Interviewer: The starting design is a 76-residue minibinder against a HIT family diadenosine tetraphosphate hydrolase from Corynebacterium kutscheri.

Target: MIIMSSVFSKIIAGELPGRFVYQDDQVVAFLTIEPLVYGHVLVVPVAEVDRWTDLSADQWAHLNSVAQRIGQAIIKAFNAPRCGYVIAGFDVAHTHIHLFPTSKMSDYDFSRAMAIDDTDPELMDDAAQRIRTALEKIS

Starting binder: EERASITIRAREEGGVLVLDVEIRGVKSREDVEAYTALGRDLLREAGVTDPEELDRLERMILEEAKYEWALWRRRQ

Modelled complex:
């Protein structure tokens, strides 16, 4: 058995930076560094569980309660008709829900995600702030 | 100017191999690629022999290297 902390666990621990939009003792959310669109959030349980099917019922319920609230915030922040919701899990072995503003099926093409050097750090900071502001108004 | 580096420290605890990975100074796509490849070699040296585990752990190193690169870009 081999144990190595995931990149998300390091971000949660403060060892690596993240553009956080939400945090409680069980769930965090921050922007992905390779977004489909500005406002693309990862919602991540603090528990390092590889597959979402292996989370406890309580972990799963809280994770999705948080994801739903963030999805509402994303729709408001970006004036989007929908918020996309995807779990894939092949790149990082730590459960994470992708949330992103979306208006059409082709928005779900992950091969079109922005590379790190194609992102604008100021637009990334702005997107995180817009989501945080929207979240404050939902509660 | 900090040079890119990767360190993997291994310890065994009751039949469990615990790997501590530290990546620093990644400033480019080329660094991500180079230090991920070096990380795979270091994983083998640390005793990781199962090909599926090597692929999984290499992907974890790749994702960490990307976050180091993203951090450098944000600081500019």

How does it sit?

Designer: All structures and binding changes here are a model's predictions, not observations. The binder's second strand pairs, through the backbones of Leu17 and Leu19, with the target's Met1 and Ile3. Its second helix runs past target Ile2, Met4, Val7 and Ile33 to the loop around Ile116, while its first helix supplies Arg29 for a salt bridge with target Asp117.

Interviewer: Do the binder mutations p.Glu53Arg, p.Arg59Met and p.Tyr67Arg strengthen binding?

Designer: No, predicted binding gets far weaker, and no reliable pose emerges. Previously, Glu53 touched target Ile2, Arg59 hydrogen-bonded to the target's Phe90 backbone, and Tyr67 lay against target Val7, Ile11 and Ile33. A charge in that greasy patch may be costly, though the mutations cannot be separated.

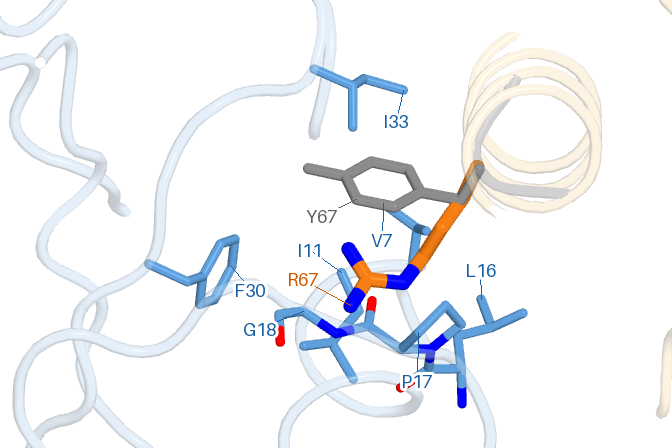
The p.Tyr67Arg site, overlaid on the earlier pose near target Val7, Ile11 and Ile33, with the old side chain gray, the new orange and target residues blue. In every panel, a dashed line is a polar contact in that particular model; a bond that most other predictions lack is treated as absent in the text.

Interviewer: Evaluate p.Leu71Val with p.Arg73Gly.

Designer: Predicted affinity increases, making this the best design so far. Val71 keeps leucine's contact with target Pro17 and adds Gly18. Gly73 gives up arginine's hydrogen bonds to target Ile116 and Thr119, but binder Arg74 takes them over, and Arg75 now pairs with target Asp125. Tyr67 also reaches target Phe30. Smaller side chains may let the helix settle better.

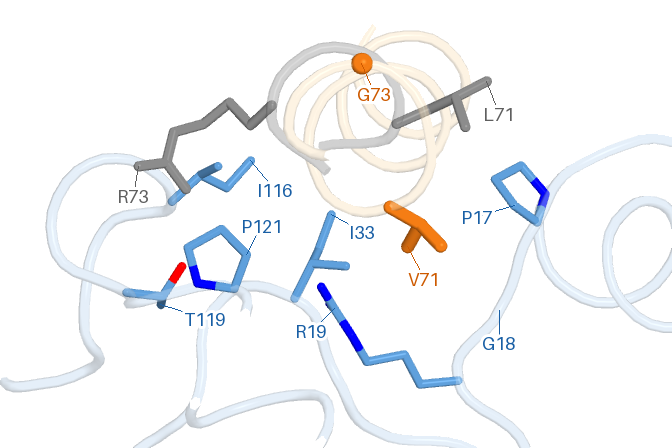
The p.Arg73Gly and p.Leu71Val sites, with target Pro17, Gly18, Ile116 and Thr119.

Interviewer: What happens when p.Val16Thr, p.Met60Glu and p.Glu68Arg are added to that design?

Designer: Modelled affinity falls. Thr16 keeps valine's contacts, and Arg68 leans more fully on target Leu16. Glu60 still touches target Met4 and gains hydrogen bonds to the Val7 and Ala93 backbones, but binder Tyr67 loses target Val7. The new bonds may not repay the cost of stripping water from a carboxylate.

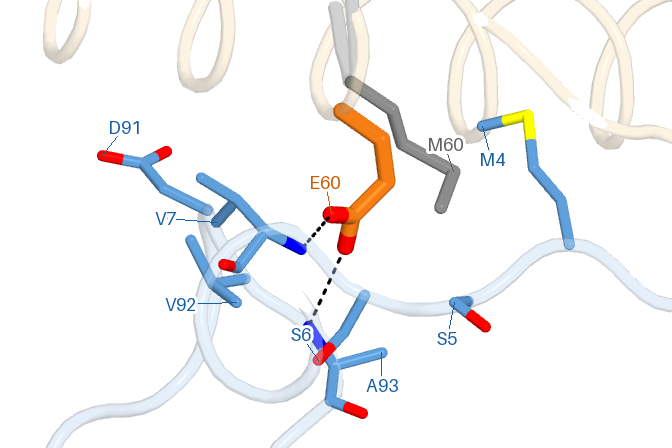
The p.Met60Glu site, with target Met4, Ser6, Val7 and Ala93.

Interviewer: Do p.Val18Glu, p.Leu19Asp and p.Glu68Ser bring stronger binding than the best design so far?

Designer: No, predicted binding weakens. Ser68, like glutamate, only grazes the target, but neither new acid holds a contact. Leu19's packing against target Ile2 and Met4 disappears, along with backbone bonds to Met1 and Ile3. Aspartate suits strands and nonpolar surroundings poorly, which could explain the frayed pairing.

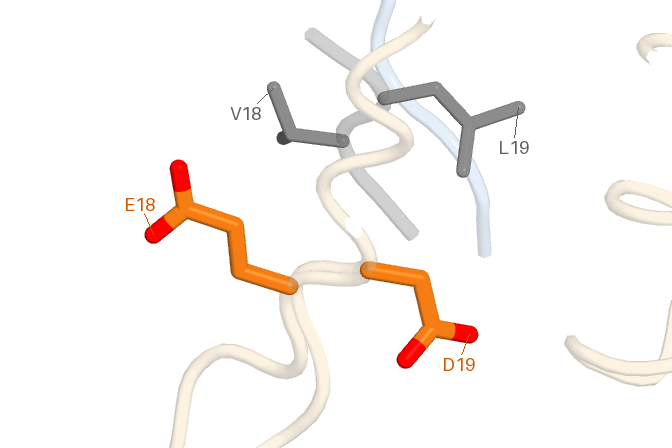
The p.Leu19Asp and p.Val18Glu sites, with the old binder overlaid on the new pose and no target residue near enough to draw.

Interviewer: Do p.Leu17Arg, p.Lys66Leu and p.Val71Tyr strengthen binding?

Designer: No, computed binding gets much weaker. Arg17 keeps the backbone pairing but loses the packing against target Ile2, and Leu66 cannot replace lysine's salt bridge with target Glu34. Tyr71 adds contacts with target Arg19 and Ile33, apparently without compensating.

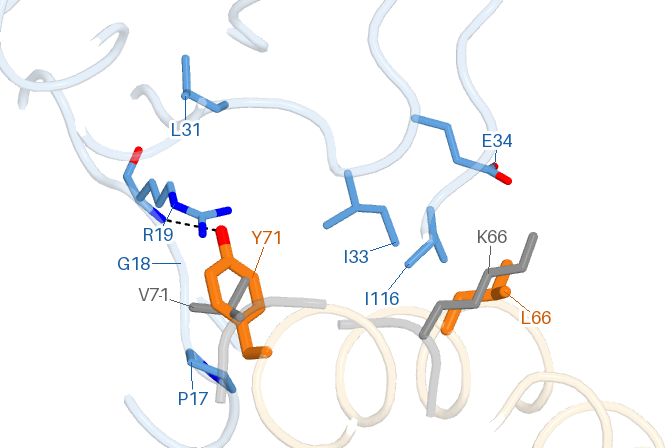
The p.Val71Tyr and p.Lys66Leu sites, with target Pro17, Arg19, Ile33 and Glu34.

Interviewer: How do p.Arg74Lys and p.Arg75Phe affect affinity?

Designer: Predicted affinity decreases. Lys74 retains hydrogen bonds to target Ile116 and Thr119, but loses the one to Thr119's backbone and the packing on Ile116 and Pro121. Phe75 drops the salt bridge with target Asp125 and finds no lasting partner. Either loss could matter.

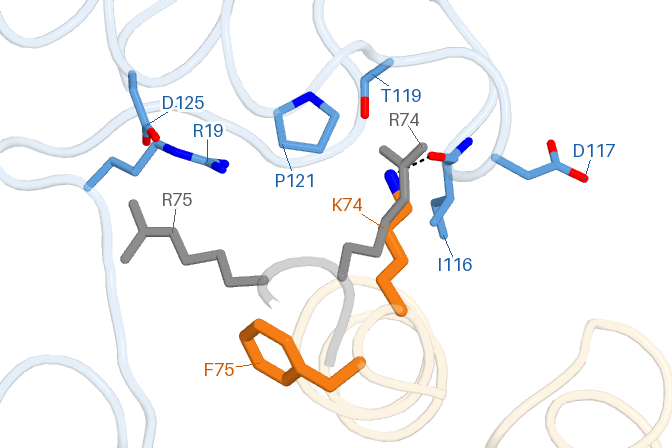
The p.Arg74Lys and p.Arg75Phe sites, with target Ile116, Thr119, Pro121 and Asp125.

Interviewer: What happens with p.Glu53Asp, p.Ala70Lys and p.Val71Ala?

Designer: Modelled affinity falls sharply. Asp53 still touches target Ile2. Lys70 trades alanine's packing on target Ile116 for hydrogen bonds to Ile116 and Thr119, while Ala71 loses target Gly18. Binder Tyr67 also loses target Phe30, so a long side chain at 70 may disturb the helix's seating.

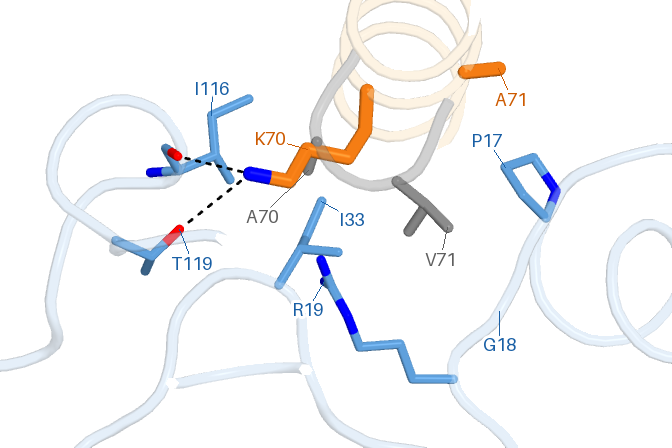
The p.Ala70Lys and p.Val71Ala sites, with target Pro17, Ile33, Ile116 and Thr119.

Interviewer: Does p.Ala70Gly with p.Arg75Val improve on the best design so far?

Designer: No, binding is expected to weaken. Without alanine's methyl group, position 70 only brushes target Ile33 and Ile116, and Val75 forfeits the bridge to target Asp125. Alanine may be just the size for that gap, although neither change at 70 comes alone.

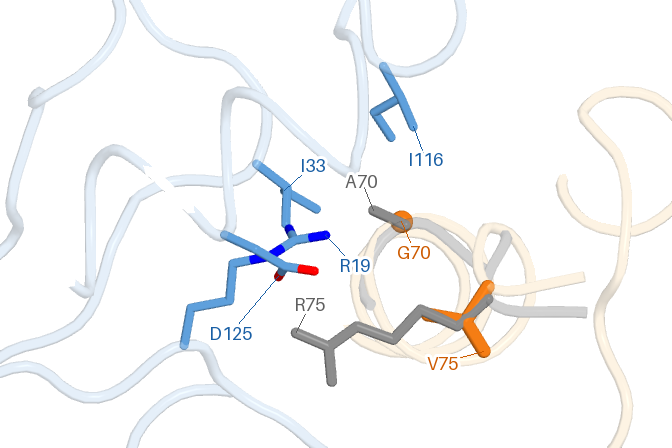
The p.Ala70Gly and p.Arg75Val sites, with target Ile33, Ile116 and Asp125.

Interviewer: Do p.Leu19Val, p.Ile61Leu and p.Arg74Glu strengthen binding?

Designer: No, predicted binding gets far weaker. Val19 keeps its backbone bond but no longer reaches target Ile2, while Leu61 gains fuller contact with target Met4. Glu74 forms a salt bridge with target Arg19 but abandons Ile116, Thr119 and Pro121. Losing arginine's hold on that loop plausibly outweighs the new pair.

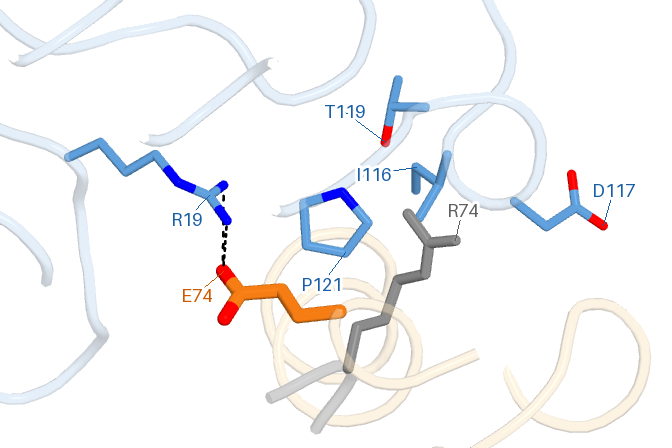
The p.Arg74Glu site, with target Arg19, Ile116, Thr119 and Pro121.

Interviewer: Evaluate p.Val16Phe with p.Lys66Trp.

Designer: Computed affinity decreases steeply. Phe16 touches target Met1 and Ile3, as valine did. Trp66 stays against target Ile116 but loses the Glu34 salt bridge, and binder Ala70 slips off Ile116. Together with the Leu66 mutant, this suggests a need for positive charge at 66.

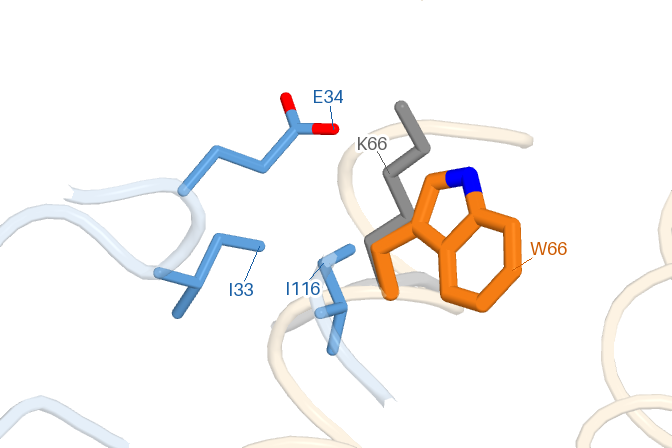
The p.Lys66Trp site, with target Ile33, Glu34 and Ile116.

Interviewer: What happens with p.Lys66Arg and p.Arg75Ile?

Designer: Predicted affinity falls. Arg66 preserves the bridge to target Glu34 and adds packing on Ile33, whereas Ile75 loses target Asp125. That lost pair is the more visible cost, but arginine at 66 is not shown to be harmless.

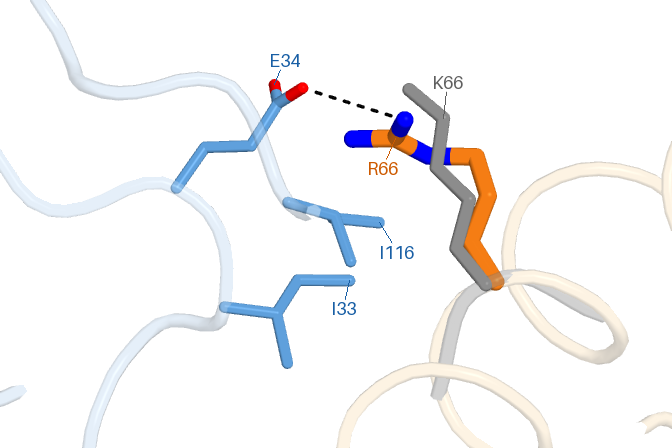
The p.Lys66Arg site, with target Ile33, Glu34 and Ile116.

Interviewer: Do p.Leu19Tyr, p.Tyr67Leu and p.Arg74Trp bring stronger binding than the best design so far?

Designer: No, modelled binding weakens. Tyr19 loses target Met4. Leu67 keeps target Val7, Ile11 and Ile33 and adds Leu16, but lacks tyrosine's contacts with Phe8 and Phe30. Trp74 leaves the target's Thr119 loop for Pro17 and Arg19. Nonpolar bulk alone seems a poor substitute for the original shapes and hydrogen bonds.

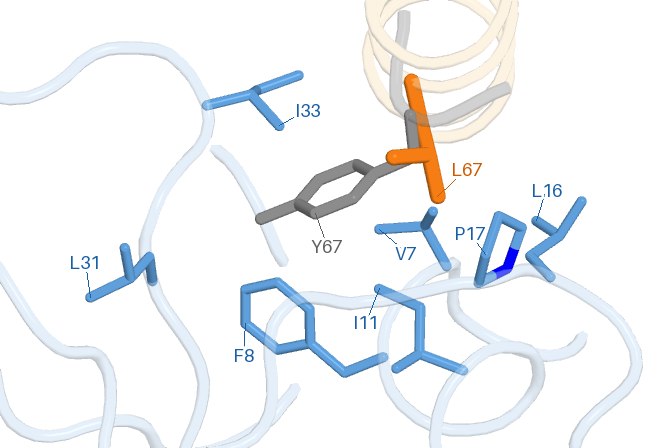
The p.Tyr67Leu site, with target Val7, Phe8, Ile11, Leu16 and Ile33.

Interviewer: Do p.Leu17Phe, p.Leu57Thr and p.Glu63Leu strengthen binding?

Designer: No, predicted binding gets weaker. Phe17 preserves leucine's contacts, and Leu63 stays on target Val7 while removing a like charge near Glu34. However, the shorter Thr57 hardly reaches target Ile2 and Met4, and binder Leu19 loses Met4 too. Thinner packing there is a likely cost.

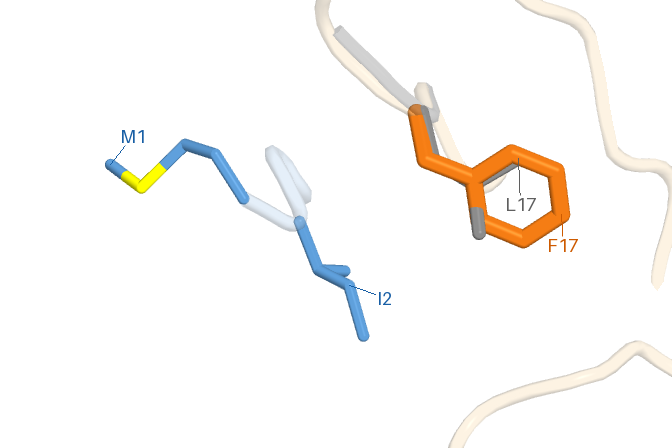
The p.Leu17Phe site, with target Met1 and Ile2.

Interviewer: What is the effect of p.Ile61Ala with p.Glu63Lys?

Designer: Computed affinity decreases greatly. Position 61 only skims target Met4 before and after, while Lys63 replaces repulsion with salt bridges to target Glu34 and Asp91. These contacts do not explain the result. Ile61 might support the binder's own fold, but that is conjecture.

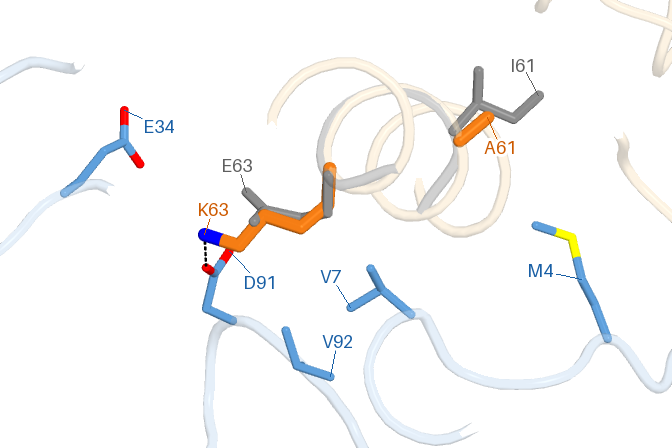
The p.Glu63Lys and p.Ile61Ala sites, with target Met4, Glu34 and Asp91.

Interviewer: What happens with p.Val16Thr, p.Glu64Met and p.Trp69Phe?

Designer: Predicted affinity rises, and this becomes the best design so far. Thr16 keeps target Met1 and Ile3, and Phe69 keeps target Ile116 and Asp117. Met64 lies against target Val7, Lys10 and Leu16, a largely nonpolar surface that may suit it better than glutamate. Binder Asp20 takes over the salt bridge to Lys10. No mutation earns sole credit, and Thr16 also appeared in a poorer mutant.

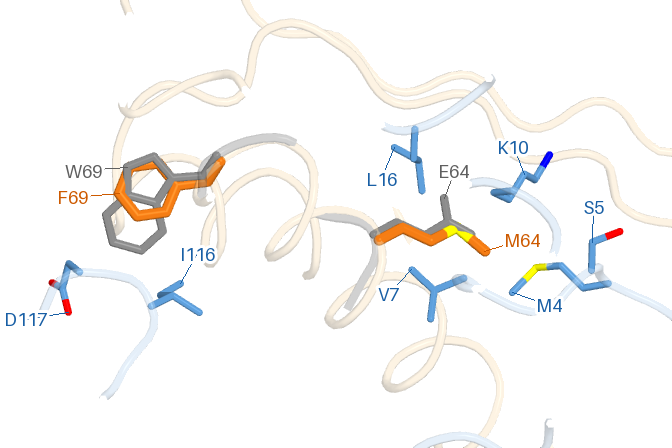
The p.Glu64Met and p.Trp69Phe sites, with target Val7, Lys10, Leu16, Ile116 and Asp117.

Interviewer: Does p.Thr16Trp with p.Asp20Asn bring stronger binding than that design?

Designer: No, binding is predicted to weaken. Trp16 adds contact with target Ile2. Asn20 removes a like charge near target Glu15, but reduces the Lys10 salt bridge to a hydrogen bond. That attraction may be worth more than the added packing.

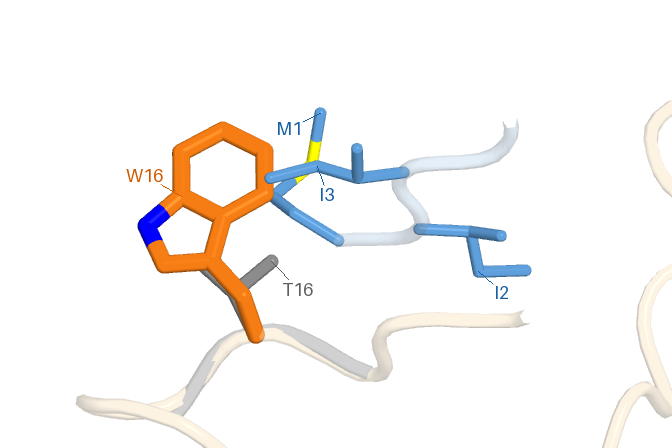
The p.Thr16Trp site, with target Met1, Ile2 and Ile3.

Interviewer: Do p.Leu17Ile and p.Arg75Lys strengthen binding?

Designer: No, modelled binding gets weaker. Lys75 keeps the bridge to target Asp125. Ile17 keeps the backbone pairing, but both it and binder Glu53 lose target Ile2. Isoleucine branches nearer the backbone than leucine and may fit that spot less well.

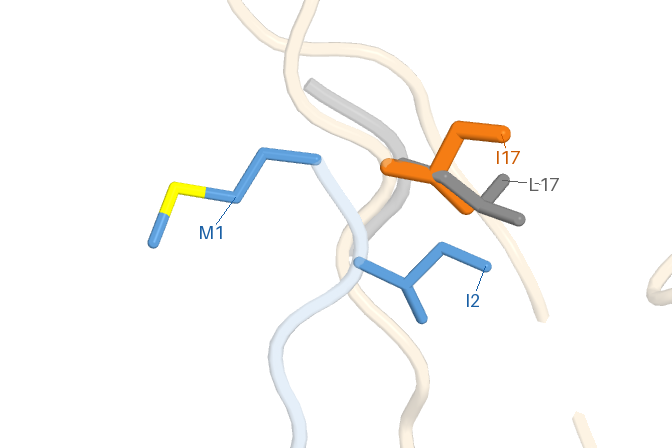
The p.Leu17Ile site, with target Met1 and Ile2.

Interviewer: Evaluate p.Arg29Glu with p.Arg56Leu.

Designer: Predicted affinity decreases. Glu29 turns the salt bridge with target Asp117 into a meeting of like charges, and binder Arg74 loses Asp117 as well. Arg56 only grazed target Ile2 before becoming leucine, so the charge reversal is the likelier cause.

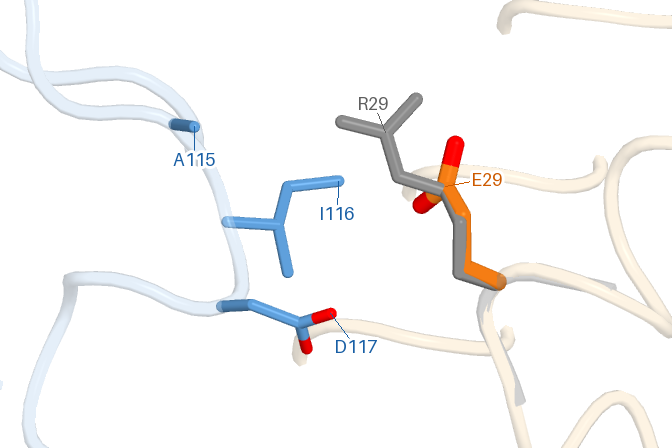
The p.Arg29Glu site, with target Ala115, Ile116 and Asp117.

Interviewer: Which design comes out best overall?

Designer: The one carrying p.Val16Thr, p.Glu64Met, p.Trp69Phe, p.Leu71Val and p.Arg73Gly. It is predicted to bind far better than the start, with a confidently modelled interface.

Final binder: EERASITIRAREEGGTLVLDVEIRGVKSREDVEAYTALGRDLLREAGVTDPEELDRLERMILEMAKYEFAVWGRRQ

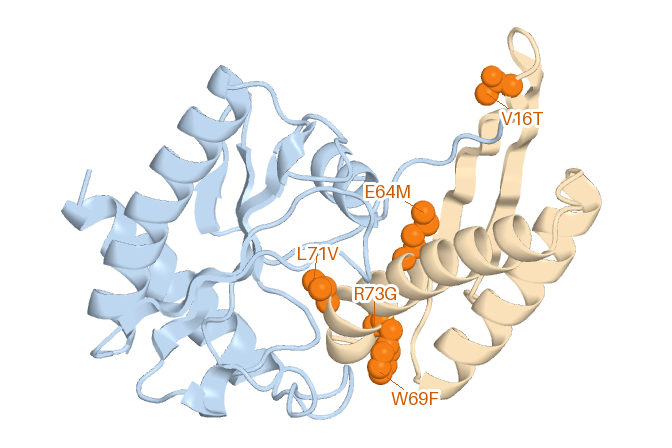
The whole final complex, with the target pale blue, the binder pale orange and side chains that differ from the start as orange spheres.

Interviewer: What does this target want from a binder?

Designer: Since the mutations come in groups, each preference is an inference. The predictions favor a strand paired with the target's N-terminus, with leucines at binder positions 17, 19 and 57 covering target Ile2 and Met4. Along the helix, they favor Tyr67 in the hydrophobic patch around target Val7, Phe30 and Ile33, with Met64 and Phe69 nearby and compact residues at 70, 71 and 73.

Around that core, they favor binder Arg74 hydrogen-bonding to target Thr119, and salt bridges from binder Asp20, Arg29, Lys66 and Arg75 to target Lys10, Asp117, Glu34 and Asp125, respectively. They disfavor charges at nonpolar positions such as 17, 19, 60 and 67, an acid facing target Asp117, and trading those salt bridges for hydrophobic bulk. Extra contacts alone do not promise better predicted binding.